User: The target is a minor tail protein, and the binder is a 63-residue minibinder. The surface to be covered is a patch of loops with neighboring strand residues. These are the two chains.
Target sequence: MTELDLCEAIKAEIENATASLLLEYEDFDEQGEFKRKSPQVVSGYLPPKRSNEVPDFPHVIVRPSNGVTGDNGYTTCTVKLLIGCFSEEYDGYKNCFLVLDELKRAFMEKGTLARKYRFELPFSWEMFDDQPYPEWVIEVESRWSVYTPQEIPDKGVTGYDIHNEEDI
Starting binder sequence: SREMREELERLVEAKELSFMHRLRKLLSKPEITDEDIEEFFAFVKAKLINFKRKVKEIVEKYS
What does that patch offer a binder?

Advisor: Mostly negative charge, with aromatic rings set among it. One loop of the target runs from E26 to F34 and holds D27, F28, E30, G32 and E33. Nearby are S51 to P55, then E88, E89 and Y90, then Y133 and P134. The strands add F86, E135 and W136. Everything said here about structure or binding comes from a prediction model; no one has measured whether these proteins bind. For the starting binder, the model finds no placement on the target that it trusts, so its contacts can't be read.

User: Take the first mutant, H to R at position 21, in the binder's helix 1. With no trusted placement, there is no old contact to describe for H21. What does the change do?

Advisor: It brings a large predicted gain, and this mutant becomes the reference. The model now settles on a placement, in which the binder's R21 forms a salt bridge with the target's E135. The likely reason is charge: arginine is reliably positive, histidine often is not, and this surface is acidic.

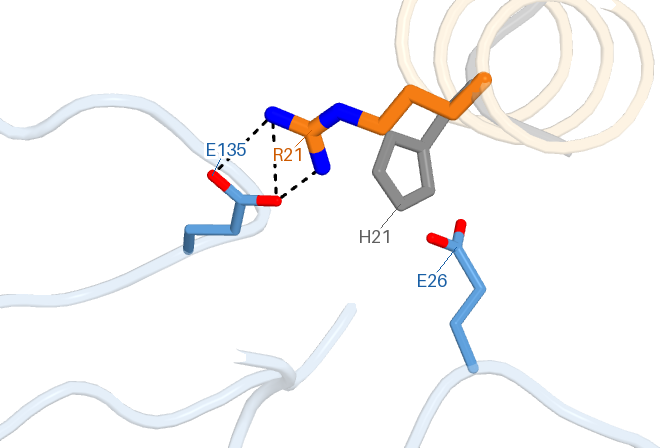
H to R at position 21, with the old side chain in gray, the new one in orange and the target's E26 and E135 in blue; the old binder is laid onto the new pose. In every panel, a dashed line is a polar contact in that particular model; a bond that most other predictions lack is treated as absent in the text.

User: Next, S to M at position 18, also in helix 1. In the reference, S18 hydrogen-bonds to the target's E26 and lies against it. How does the mutant compare?

Advisor: Predicted affinity is higher, and the change is kept in a new reference. M18 still touches E26 but also reaches F28, F34 and F86. A long, greasy side chain probably suits these three rings better than a small polar one. Elsewhere, R21 gives up its salt bridge with E135 and rests against P55, while the binder's S28 gains a hydrogen bond to N52. E57 of the binder now sits near the target's E89, a pairing of like charges.

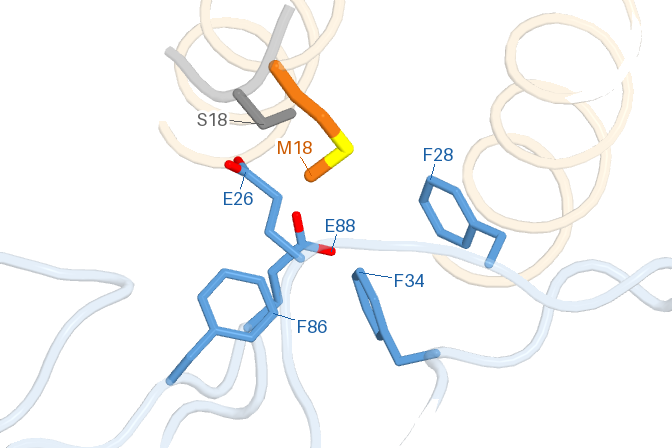
S to M at position 18, beside the target's E26, F28, F34, F86 and E88.

User: Now K to R at position 15 in helix 1. K15 lies along the target's E88 and forms a salt bridge with it. Does arginine change the picture?

Advisor: Predicted binding is unchanged, so K15 stays in the reference. R15 keeps the salt bridge with E88, though the binder's R10 no longer touches Y133. Both side chains are long and positive, which probably explains why the swap matters so little.

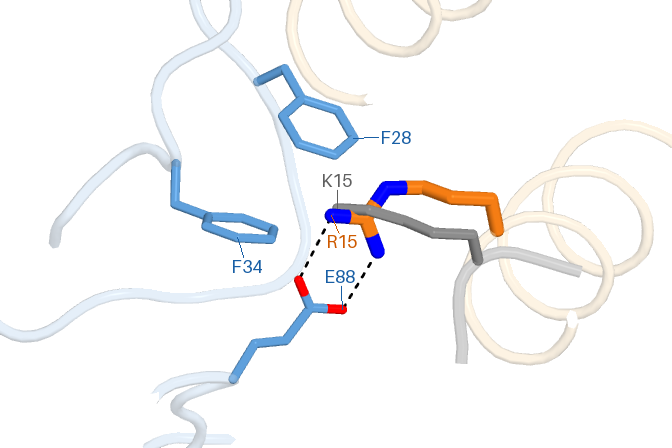
K to R at position 15, with the target's F28, F34 and E88.

User: What about A to L at position 14? This small helix 1 residue sits against the target's P134.

Advisor: The change is computed to be highly unfavorable, and the reference keeps A14. L14 still touches P134, but M18 loses its contact with F34. Perhaps the larger side chain crowds a tight spot and disturbs its neighbors; the contacts alone don't account for so large a loss.

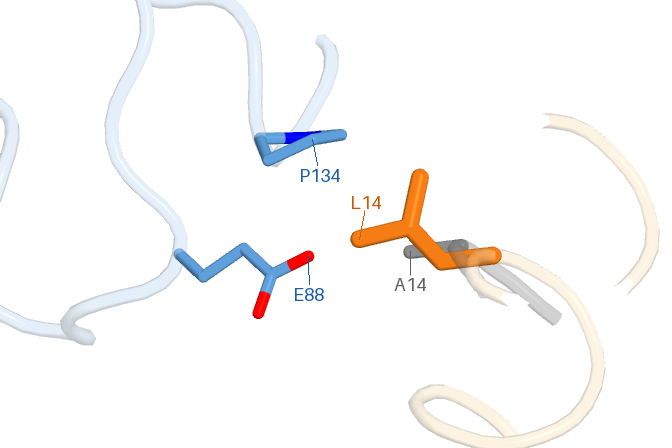
A to L at position 14, with the target's E88 and P134.

User: And L to M at position 17, in the same helix? L17 has no steady contact with the target.

Advisor: The model sees no real difference, and the reference stands. M17 does touch P134, and R21 regains its salt bridge with E135, yet neither shows up as a benefit. Leucine and methionine are both greasy and similar in size, so a small effect is unsurprising.

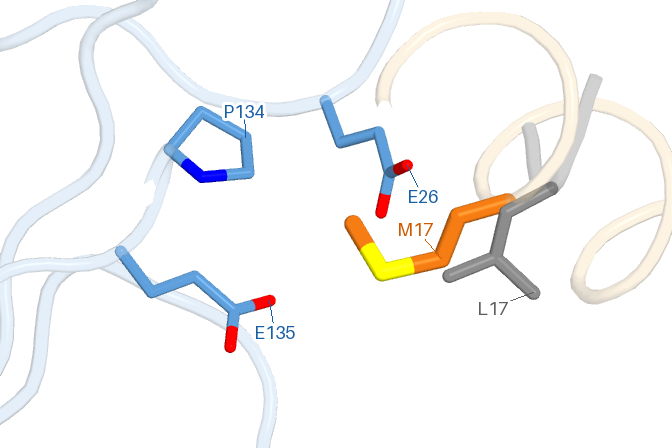
L to M at position 17, with the target's E26, P134 and E135.

User: Moving to helix 2, consider F to Y at position 43. F43 rests on the target's F28. What does tyrosine do there?

Advisor: It is predicted to diminish binding greatly, so F43 remains. The model no longer finds a placement it trusts, which leaves no new contacts to read. Tyrosine keeps the ring and adds a polar hydroxyl, so that group is the probable culprit, perhaps because it is poorly accommodated beside F28.

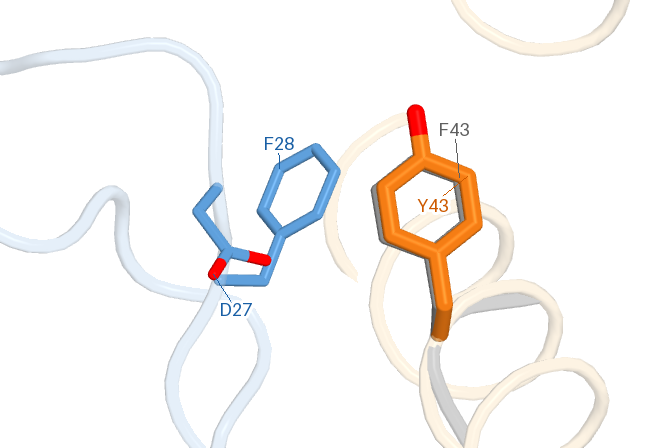
F to Y at position 43, laid onto the reference pose, with the target's D27 and F28.

User: Then R to W at position 53, further along helix 2. R53 makes a salt bridge with the target's E33, and its side chain hydrogen-bonds to the backbone of G32.

Advisor: This is a large predicted loss, and the reference keeps R53. Again the trusted placement disappears. Tryptophan has no positive charge to offer E33, which is the simplest explanation.

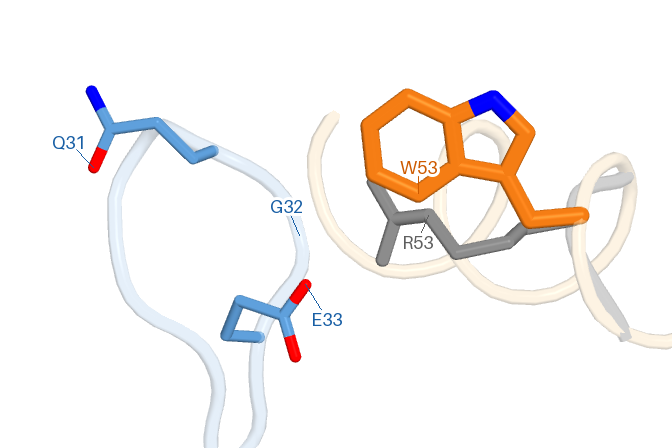
R to W at position 53, laid onto the reference pose, with the target's Q31, G32 and E33.

User: Back at position 43, how about F to I? The reference still has F43 against the target's F28.

Advisor: Predicted affinity is much lower, and the change is dropped. No trusted placement survives here either. Isoleucine is greasy but has no aromatic ring. Taken with the tyrosine mutant, this suggests the position needs a ring that is also free of polar groups.

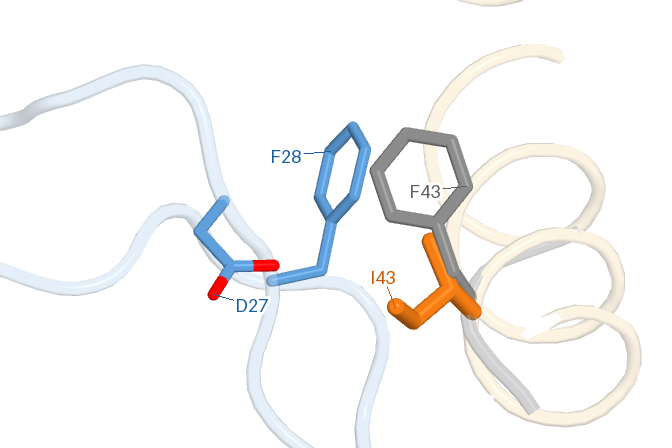
F to I at position 43, laid onto the reference pose, with the target's D27 and F28.

User: Consider R to T at position 24, toward the end of helix 1. R24 lies against the target's N52.

Advisor: Predicted binding stays level, and R24 is retained. T24 still touches N52. R21 picks up the salt bridge with E135, while S28 loses its hydrogen bond to N52. R24 has no salt bridge in the reference, so giving up its charge probably costs little.

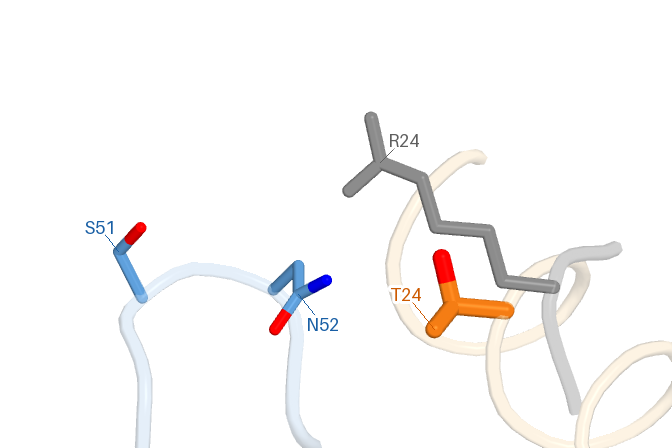
R to T at position 24, with the target's S51 and N52.

User: What of L to R at position 11, in helix 1? L11 only grazes the target's E88.

Advisor: The prediction shows no meaningful change, and L11 stays. This is despite a richer set of contacts: R11 forms a salt bridge with E89, its side chain hydrogen-bonds to the backbone of E88, and E57 no longer sits close to E89. One possible reason is that holding a long, flexible, charged side chain in place costs about as much as the contacts return.

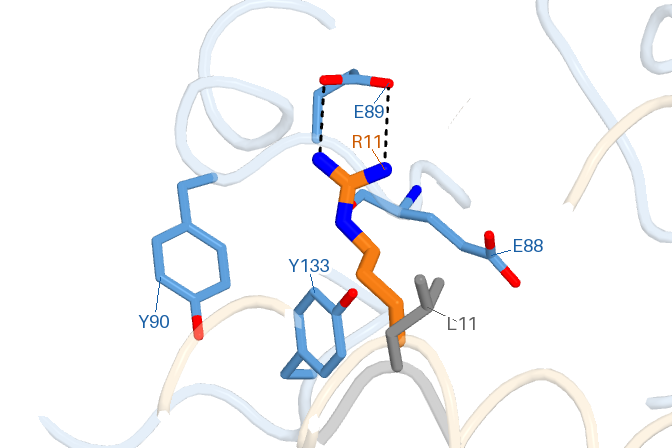
L to R at position 11, with the target's E88, E89, Y90 and Y133.

User: Now R to Y at position 21. In the reference, R21 forms a salt bridge with the target's E26, hydrogen-bonds through its side chain to the backbone of E53, and lies against V54 and P55.

Advisor: The change is computed to be strongly unfavorable, and R21 is kept. The model loses its trusted placement. Tyrosine could still lie against a proline, but it can't supply the positive charge that E26 meets in the reference. That agrees with the effect of H to R at this same position.

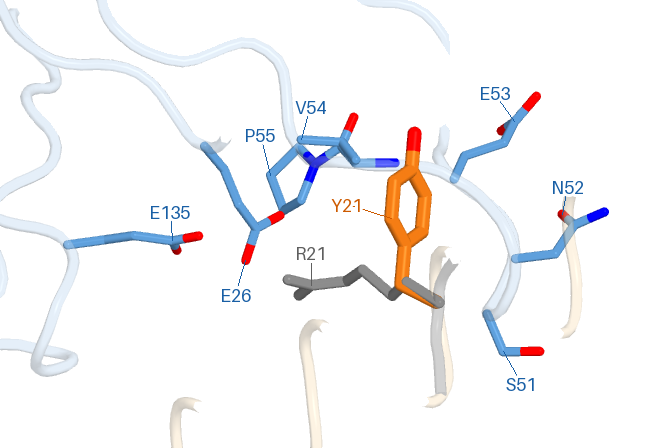
R to Y at position 21, laid onto the reference pose, with the target's E26, S51, N52, E53, V54, P55 and E135.

User: Near the start of helix 1, take E to K at position 7. E7 rests against the target's Y90.

Advisor: Binding is predicted to be greatly reduced, so E7 stays for now. No trusted placement remains. The contacts don't explain this: a positive charge might be expected to suit an acidic surface, and E7 touches only Y90.

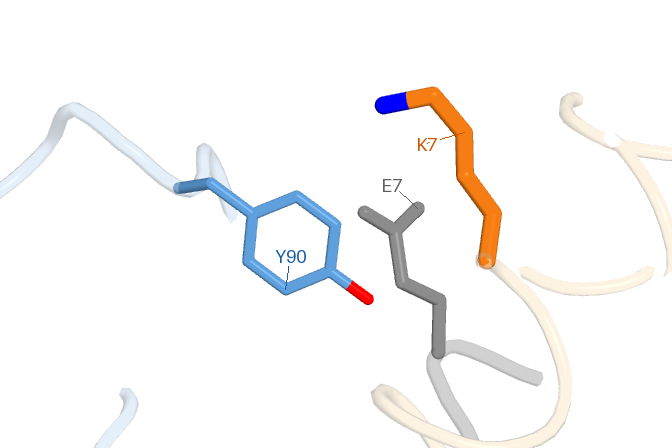
E to K at position 7, with the target's Y90.

User: And N to L at position 50, in helix 2? N50 touches the target's F28, G32 and F34, and its side chain hydrogen-bonds to the backbone of G32.

Advisor: A large loss is predicted, and the reference keeps N50. The placement is no longer trusted. Leucine is about as large as asparagine but can't make a side-chain hydrogen bond, so losing the one to G32 is the likely reason, even with two rings close by.

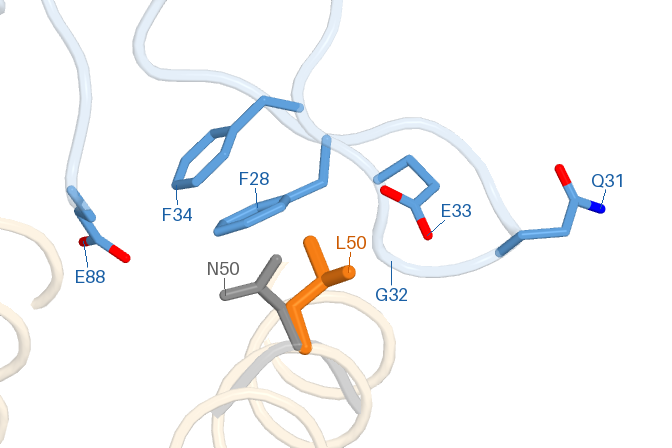
N to L at position 50, laid onto the reference pose, with the target's F28, Q31, G32, E33, F34 and E88.

User: Position 7 again, this time E to M. The old contact is the same, E7 against the target's Y90.

Advisor: The change is predicted to boost binding, and M7 enters the reference. It touches Y90, just as E7 did, so the gain lies in the kind of contact rather than in a new partner. An uncharged, greasy side chain probably pairs better with the tyrosine ring.

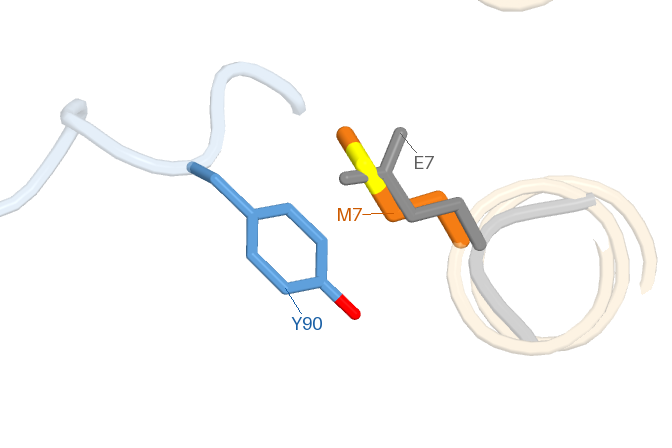
E to M at position 7, with the target's Y90.

User: How does K to M at position 47 fare? K47, in helix 2, lies against the target's F28.

Advisor: Predicted binding is improved, and M47 joins the reference. Its partner is still F28. As K47 has no salt bridge here, little is lost with the charge, and methionine is likely the better match for an aromatic ring.

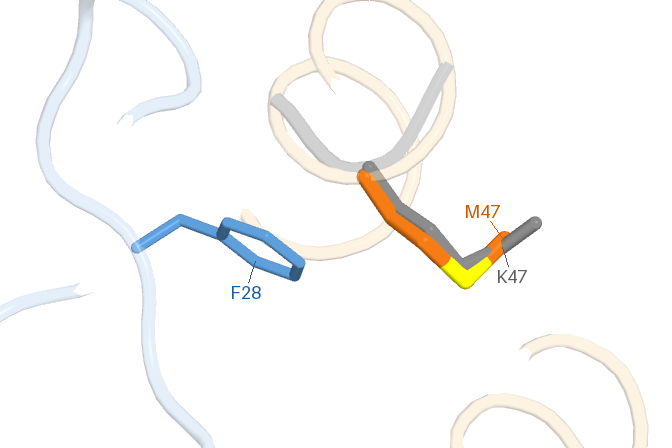
K to M at position 47, with the target's F28.

User: Finally for helix 1, R to K at position 10. R10 touches the target's Y133.

Advisor: Predicted affinity is essentially the same, and R10 stays. K10 keeps Y133 and adds Y90. Both side chains are long and positive, so the model may simply see them as interchangeable.

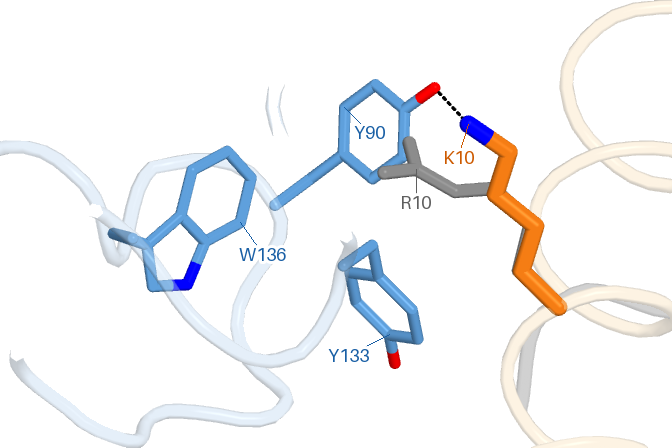
R to K at position 10, with the target's Y90, Y133 and W136.

User: Which design is best overall, then?

Advisor: It is the reference carrying H21R, S18M, E7M and K47M, predicted to bind far better than the starting design, with a placement the model trusts.
Best design: SREMREMLERLVEAKELMFMRRLRKLLSKPEITDEDIEEFFAFVKAMLINFKRKVKEIVEKYS

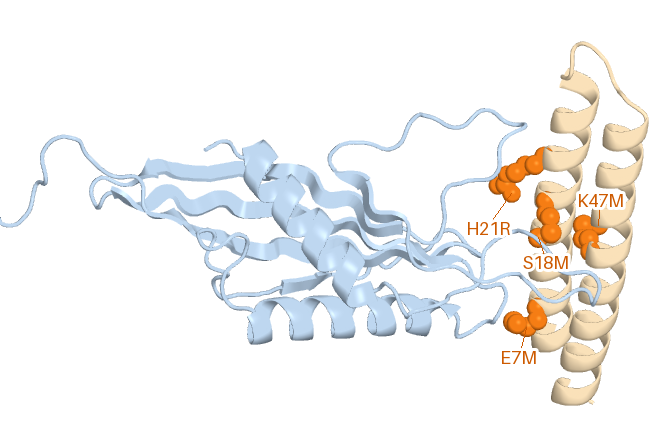
The whole complex, with the target in pale blue, the binder in pale orange and the side chains that differ from the start as orange spheres.

User: So what does this target want from a binder?

Advisor: The predictions favor greasy side chains facing the target's rings and positive ones facing its acids. F28 is the center: F43, M47, M18 and N50 all touch it. Position 43 needs a plain aromatic ring, since both tyrosine and isoleucine fail there in the model. Methionine is favored at 18 and 47, and also at 7, against Y90, where lysine is best avoided for reasons that remain unclear.

Position 21 wants arginine, ahead of histidine or tyrosine. Position 53 favors arginine over tryptophan, near E33, and position 50 favors asparagine over leucine, beside the backbone of G32. Position 15 accepts either lysine or arginine opposite E88, and position 10 accepts either near Y133. Position 14 should stay small, as leucine is predicted to be costly there.

Positions 11, 17 and 24 tolerate the changes tried, and L11R is a reminder that added contacts need not add predicted affinity. R22 and K54 also form salt bridges with the target, to D27 and E89, but no change was tried at either, so their importance is open. The same goes for E57, whose negative charge sits near E89 and looks like a poor match.